# Side chains at a nanobody interface with a DUF1795 protein

A methionine stands out at this site on a DUF1795 domain-containing protein from Thermaceae. It sits on a strand, near an isoleucine and a leucine from a helix, on a surface that also carries many polar side chains. The binder is a nanobody with three binding loops, CDR1 to CDR3. All structures and effects described here are model predictions, untested by experiment.

Target sequence: MNKALMTLSVAVLCGALSLAQTQTAPEPRSVGDIPDSQAFVRYTNAEGGYSLEVPEGWARTVQGSSSEFAAKFNRLSLSLQKVTAMPTMQSVKTAELKILQKDRSVQVKSVKAVSLPSGSAVLIQFESQSQPNAVTGQRVALENDLYLLYKGGREIMLTLSAPKGADNVDAWKRMAHSFTWR

Starting nanobody: QVQLQESGGGLEQAGDSLRLSCAASGLISVFSAIGWFRQAPGKEREFVAYIRILGGSTYYTNSVKGRFTISRDNAKNTVYLQMNSLKPEDTAVYYCARRDEWSLKPFDDDNVYWGQGTQVTVSS

Modelled complex:
């Protein structure tokens, strides 16, 4: 009698654990999801000497060789600097990663060398938090792709940012792979 | 609390050089930018230069391009404005400013932290 109850209790306990695990509803789709129907247009920054496809209709801010595109919590940012050496997996550990880790909200997820149509690059993937909303004080958890693109003493930092859990893999890949030096 | 401390202001002759420093305290956002504004007597505060903490990209107003250089020392959490070939029209109170949000927009919204200012005077 107690052995049958123990077997039933184990099944009920497994059900209770599953209920506790399943009571956390899947997070709803993020407001940062780029829809499959999103149109893209080619953008050129002549001063910066680069071009890429960007989402049509996103708000644009351009200052010299720097460009920013935004829709709600989605960000695409490009900035140019002159550098003395090509970024590598090793060099970013003593440079960009040190800077990122001064932000205590940052969690670096990966650092990898990647091949793009425009050439070799370093990709740093990390999570962070937004600044608090001025009204509510709430922060948004973010996921970020940071590409370091190099050609002839010029470095472009291409940053893609969205709320954590957004499904933007294809759209982000499209933007990064469309990058060309001009 | 975010605090910005400017230093290095003073009286200079036209054609001379001066370096301003801005020491930043508090938490650093990965998206922070630190910059300089100036306000001459009777004029509105105007943008001079900024530097992004991540990546180090810089932007300058046209009247200072080629003369001023903004730079940073991440170990000291300090931003510098090197001002060469000073002109009398560079006379102003120089304010350090910090924004901890991802934006190329001018530093003129509520999310900007300001220093107390340092006087720069350039005589003829």
């Amino acid at each position: 009698m107690n052995k049958a109850l123990m077997t039933l209790s184990v099944a009920v306990l497994c059900g209770a654990l599953s209920l506790a695990q399943t009571q956390t509803a899947p997070e709803p789709r993020s407001v940062g999801d780029i829809p499959d129907s999103q149109a893209f247009v080619r953008y050129t920054n002549a001063e910066g000497g680069y071009s890429l496809e960007v989402p049509e209709g996103w708000a644009r801010t351009v200052q010299g060789s720097s460009s920013e595109f935004a829709a709600k919590f989605n960000r695409l940012s490009l900035s140019l600097q002159k550098v003395t050496a090509m970024p590598t997996m090793q060099s970013v550990k003593t440079a960009e990663l040190k800077i990122l880790q001064k932000d205590r909200s940052v969690q670096v997820k990966s650092v990898k060398a990647v091949s793009l149509p425009s050439g070799s690059a370093v990709l740093i993937q990390f999570e962070s938090q937004s600044q608090p909303n001025a009204v509510t004080g709430q922060r948004v958890a973010l996921e970020n792709d940071l590409y370091l693109l190099y050609k002839g003493g010029r470095e472009i930092m291409l940053t893609l940012s969205a709320p954590k859990g957004a499904d933007n893999v294809d759209a982000w890949k499209r933007m990064a792979h469309s990058f060309t030096w001009r | 609390q975010v605090q910005l401390q400017e230093s290095g202001g003073g009286l200079e002759q036209a054609g001379d050089s001066l370096r301003l420093s801005c020491a930043a305290s508090g938490l650093i956002s990965v998206f922070s930018a630190i910059g300089w504004f100036r306000q001459a007597p009777g004029k509105e505060r105007e943008f001079v230069a900024y530097i992004r903490i991540l990546g180090g990209s810089t932007y300058y107003t046209n009247s200072v391009k080629g003369r001023f250089t903004i730079s940073r020392d991440n170990a000291k959490n300090t931003v510098y404005l090197q001002m060469n070939s000073l002109k009398p029209e560079d006379t102003a109170v120089y304010y350090c400013a910090r924004r901890d949000e991802w934006s190329l927009k001018p530093f003129d919204d509520d999310n900007v932290y300001w220093g107390q200012g340092t006087q720069v005077t350039v005589s003829s």

Numbering runs sequentially along each chain, and mutations are always in the binder. Each variant is built from and compared with the reference, the best design so far, which is initially the starting nanobody.

## 1. L54M

L54 in CDR2 rests against target I99, L100 and M157. Replacing it with methionine is predicted to weaken binding. M54 keeps these partners and also reaches target E96, so the loss may reflect a poorer fit or the cost of ordering a more flexible side chain.

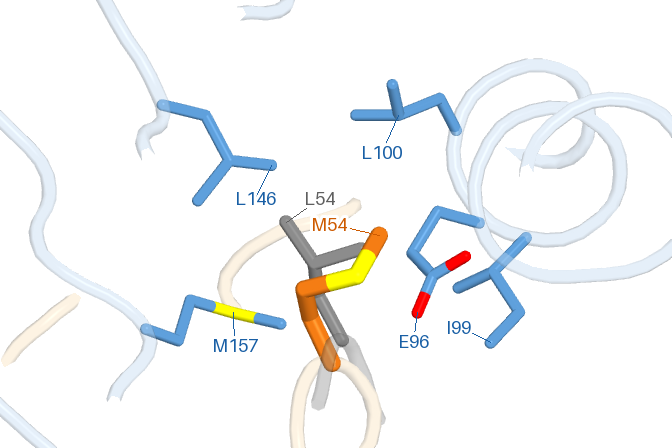
L54M near target E96, I99, L100 and M157, with the old side chain gray, the new one orange and target residues blue. The close-ups each come from a single predicted structure, whose polar contacts are dashed; the text counts only contacts that most of the models share.

## 2. S29H and L104Y

S29 in CDR1 grazes target D103. L104 in CDR3 lies across target T61, Q63 and S66 to E68, with backbone hydrogen bonds to Q63 and E68. Predicted binding is about the same, and the reference stays. The pose shifts, leaving H29 peripheral and Y104 only brushing target T61 and E68. The contacts do not explain why losing the leucine's packing is tolerated.

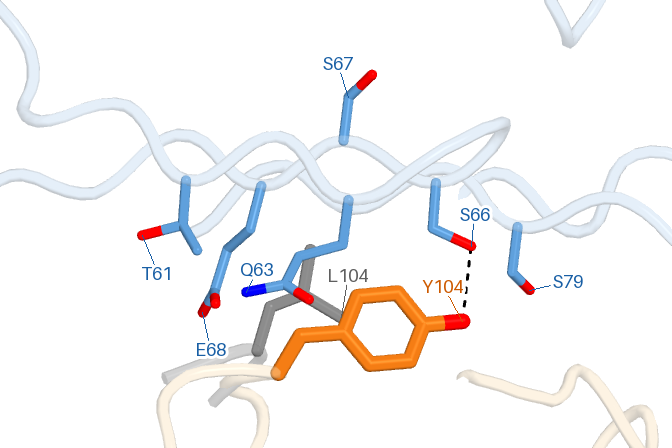
L104Y beside target T61, Q63, S66, S67 and E68.

## 3. F31I, G55R and L104N

F31 in CDR1 lightly contacts target S128, L142, N144 and S161, G55 in CDR2 skims Q81 and M157, and L104 covers its strand patch. The combination gives a predicted loss.

In a shifted pose, I31 meets target F126 and T159, R55 forms salt bridges with E96 and E155, and N104 moves to A71 and K72. Backbone hydrogen bonds to target K102 and D103 disappear. The rearrangement may cost more than the salt bridges return, but no single mutation can be blamed.

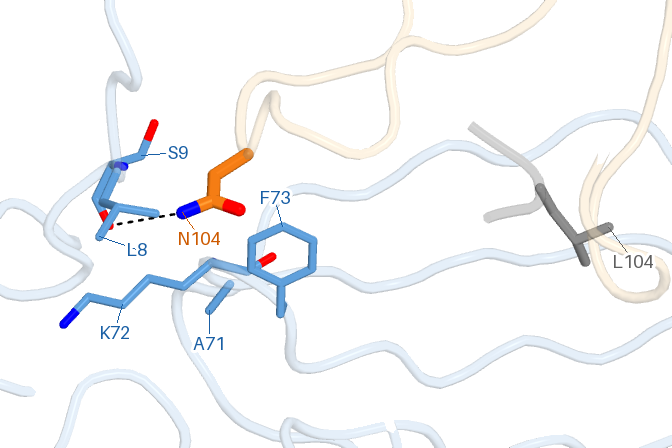
L104N near target A71, K72 and F73, with the old binder laid onto the new pose.

## 4. S103G and L104I

S103 in CDR3 has marginal contact with target E68, part of the patch under L104. Predicted affinity is essentially unchanged, and neither mutation is kept. Both new residues make backbone hydrogen bonds to E68, and I104 covers the old patch plus target V62. Isoleucine plausibly does much the same job as leucine.

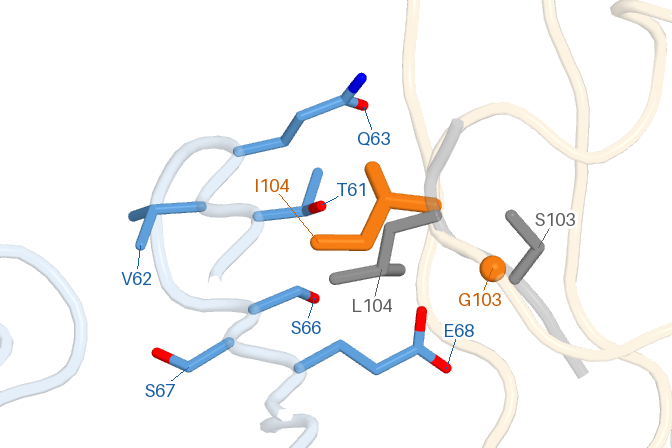
L104I and S103G with target T61 to Q63 and S66 to E68.

## 5. L54S

Serine replaces the leucine that nestles against target I99, L100 and M157. Predicted binding is far weaker, and no reliable pose emerges. A small polar side chain probably cannot cover this hydrophobic patch, which methionine at least still reaches.

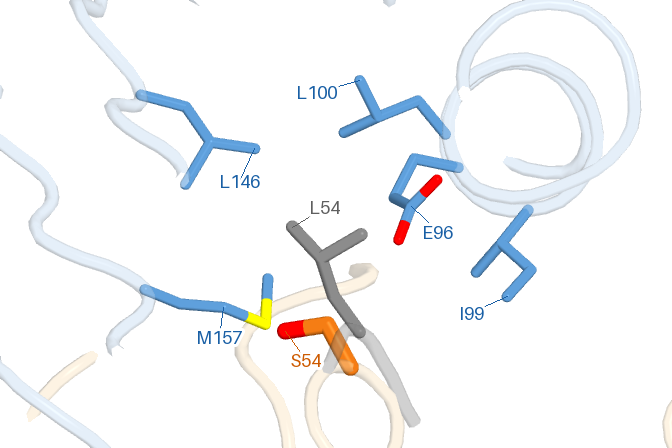
L54S with target I99, L100, L146 and M157.

## 6. P106E

P106 in CDR3 only skirts target Q63. Glutamate here is predicted to strengthen binding, and this variant becomes the reference. E106 has equally little contact with Q63, so the contacts leave the gain unexplained.

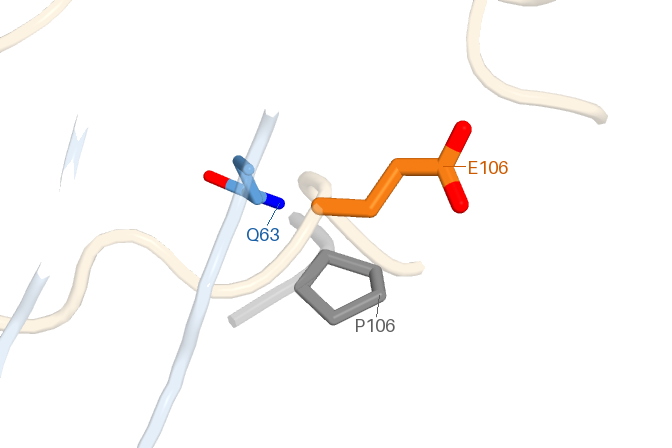
P106E beside target Q63.

## 7. S57G

S57 in CDR2 sits loosely against target S66 and S79 to Q81. With glycine, predicted affinity decreases. The pose shifts: binder R52 gains a salt bridge to target E68, but L54 loses its packing on target I99 and Y50 its hydrogen bond to target Q63. Glycine may loosen a loop that positions other side chains.

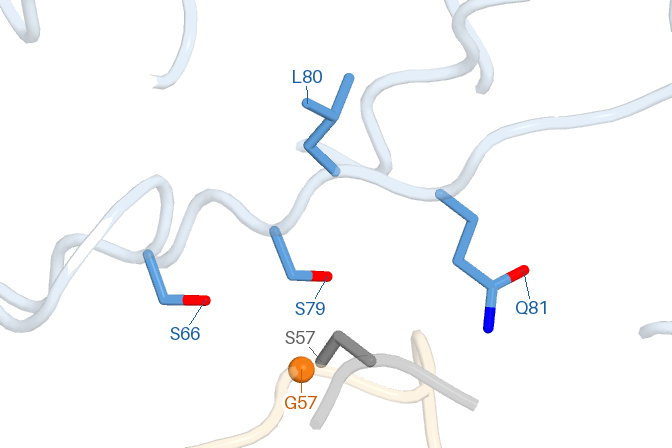
S57G near target S66, S79, L80 and Q81.

## 8. S103W and E106P

In the reference, S103 makes a backbone hydrogen bond to target E68, and E106, here reverting to proline, grazes Q63. The pair yields a predicted gain and is carried forward. W103 keeps the backbone bond and also packs against E68, while P106 has no lasting contact. The broad indole ring is a plausible source of the gain, although S103W is not tested alone.

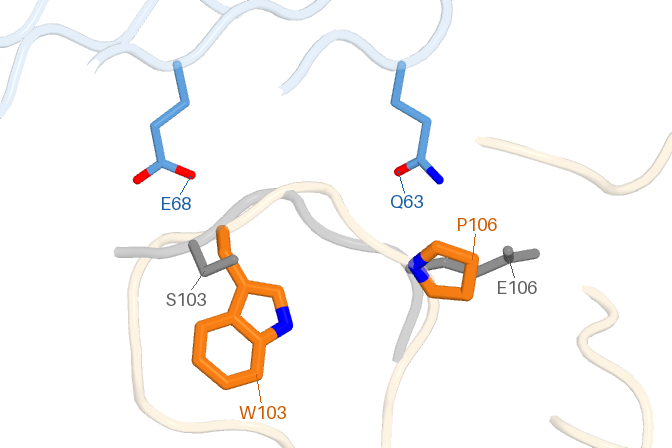
S103W and E106P with target Q63 and E68.

## 9. I28T, S29A and V30Y

In CDR1, I28 and S29 make glancing contacts around target D103. V30 packs against target L100, D103 and V106, with a backbone hydrogen bond to D103. Predicted affinity increases, and all three mutations enter the reference.

Y30 retains valine's contacts, extends to target F126 and S128, and hydrogen bonds to S128. T28 and A29 remain peripheral. Elsewhere, binder I53 gains contact with target I99, and F31 and E101 with target Q131, while some other contacts lapse. A ring tipped with a hydroxyl seems suited to this hydrophobic patch with a polar rim, though the gain belongs to the three mutations together.

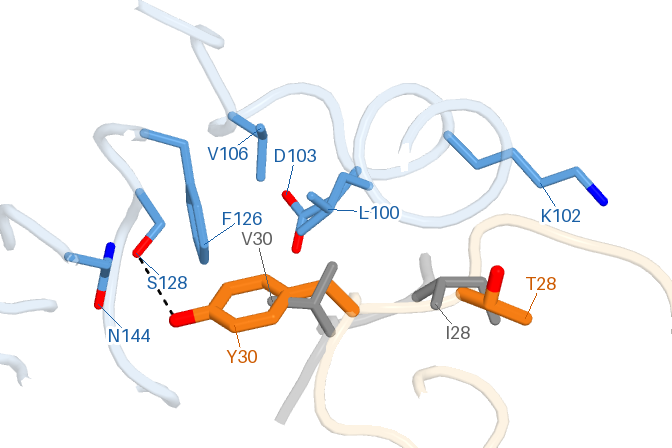
V30Y and I28T among target L100, K102, D103, V106, F126 and S128.

## 10. G55V and E101D

G55 now makes a backbone hydrogen bond to target Q81, and E101 in CDR3 hydrogen bonds to target Q131. The result is a large predicted loss, with no dependable pose. Valine may crowd a turn that suits glycine, or the shorter aspartate may fall short of Q131. This variant cannot separate the two.

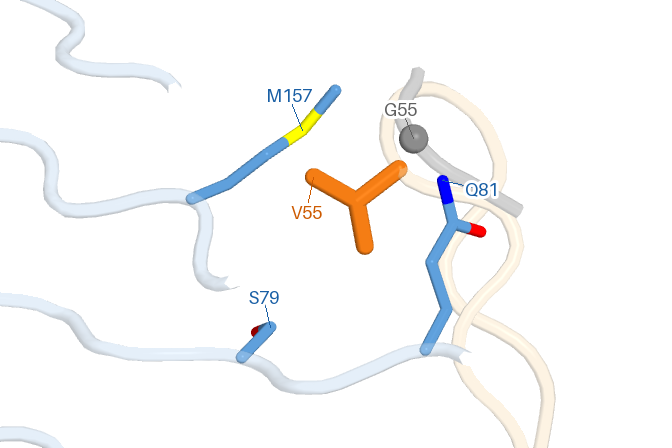
G55V with target S79, Q81 and M157.

## 11. P106D

The restored P106 lies just within reach of target Q63. Aspartate is predicted to weaken binding. D106 finds no steady partner, and the contacts offer little explanation. Since glutamate is favored in an earlier background, negative charge alone is unlikely to account for both outcomes.

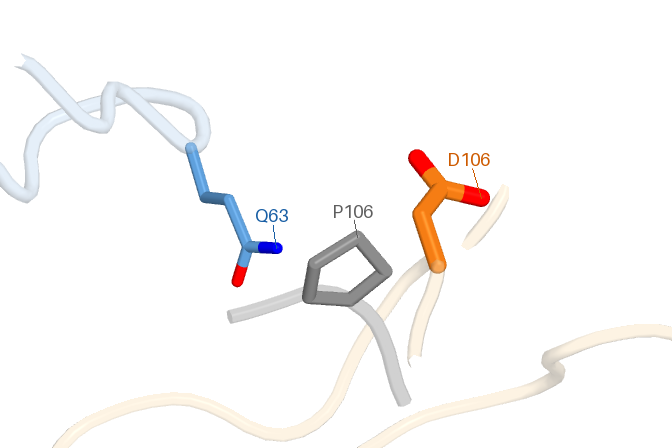
P106D beside target Q63.

## 12. Y30K

Y30 spans target L100, D103, V106, F126 and S128. With lysine, predicted binding is weaker. The pose shifts, and K30 forms a salt bridge with target D103 and a hydrogen bond to the Q129 backbone, but leaves L100, V106 and F126. The new polar contacts apparently cannot replace the ring's hydrophobic packing.

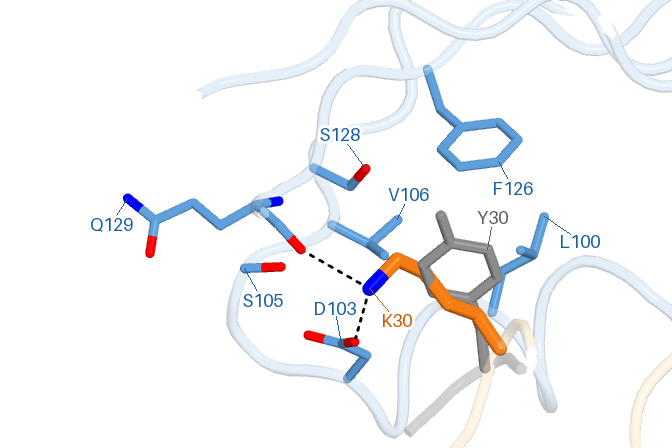
Y30K among target L100, D103, V106, F126, S128 and Q129.

## 13. L27Q

L27 in CDR1 only brushes target K102 in the reference. Glutamine leaves predicted affinity about level and is not kept. Q27 grazes target R104 instead, suggesting an edge position where neither side chain contributes much.

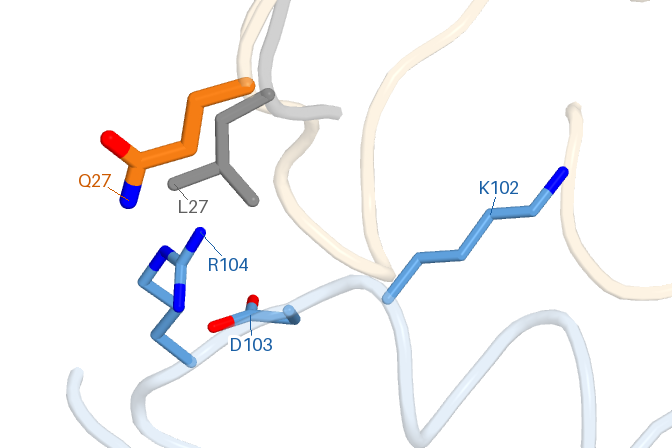
L27Q near target K102, D103 and R104.

## 14. Y59N and P106E

Y59 in CDR2 leans on target Q63, which P106 scarcely reaches. Together the mutations bring a predicted loss. N59 and E106 both make only faint contact with Q63. Removal of the tyrosine ring is the likelier cause, given the earlier gain with P106E, but glutamate may behave differently in this background.

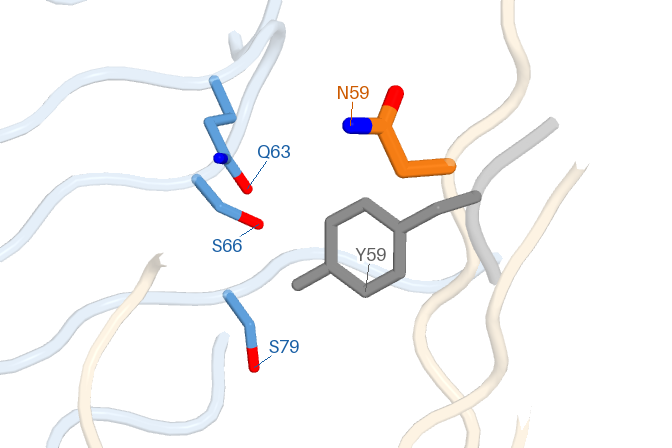
Y59N with target Q63, S66 and S79.

## 15. A29I, G55Y and W102Y

A29 skims target D103, and G55 makes its backbone bond to Q81. W102 in CDR3 packs among target F73, R75, L142 and S161, with backbone hydrogen bonds to R75 and Q131. Predicted affinity decreases sharply, and the binder cannot be placed with confidence. Crowding at position 55 or a smaller ring at 102 could be responsible, and A29I cannot be excluded.

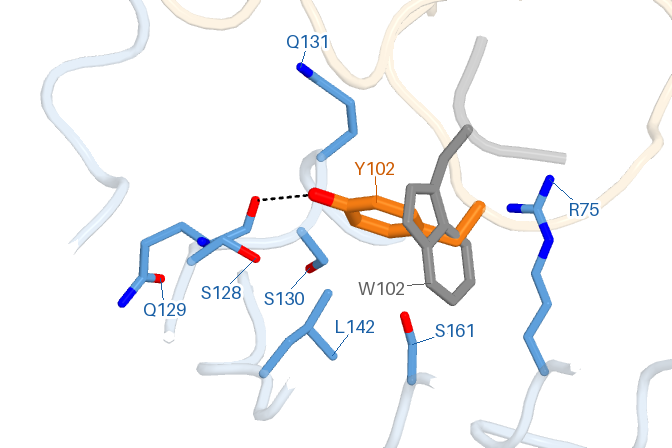
W102Y with target R75, Q131, L142 and S161.

## The resulting design and what the target wants

The best design is variant 9, which differs from the start by I28T, S29A, V30Y and S103W. Its predicted binding is far stronger than the starting nanobody's, and its interface is modelled with confidence.

Final sequence: QVQLQESGGGLEQAGDSLRLSCAASGLTAYFSAIGWFRQAPGKEREFVAYIRILGGSTYYTNSVKGRFTISRDNAKNTVYLQMNSLKPEDTAVYYCARRDEWWLKPFDDDNVYWGQGTQVTVSS

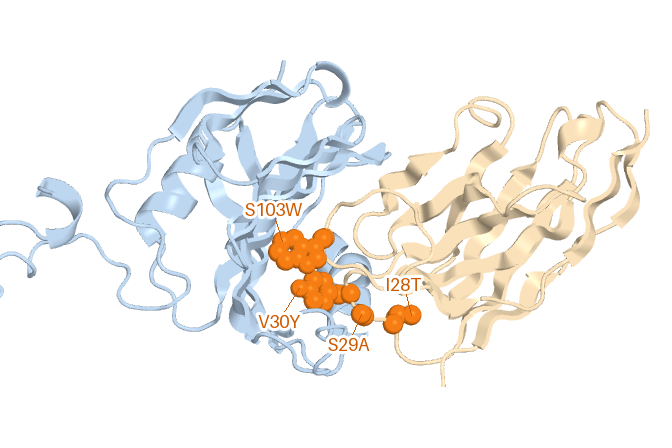
The whole final complex, with the target pale blue, the binder pale orange and side chains that differ from the start as orange spheres.

The predictions favor well-fitted hydrophobic packing around the target's helix. Binder position 54 prefers leucine against target I99, L100 and M157, with methionine worse and serine far worse. Position 30 favors tyrosine, which covers target L100, V106 and F126 while hydrogen bonding to S128.

Along the strands, the favored design places W102 and W103 against target F73 and R75, Y59 against Q63, and E101 within hydrogen bonding distance of Q131, although none of these positions is mutated alone. L104 covers the patch around target T61 and E68 but appears more tolerant, as paired variants with isoleucine or tyrosine hold level.

The predictions also favor keeping S57 and, less certainly, G55, since every variant replacing that glycine loses ground but also carries other mutations. They argue against aspartate at 106, and against accepting new salt bridges at the price of established packing and backbone hydrogen bonds.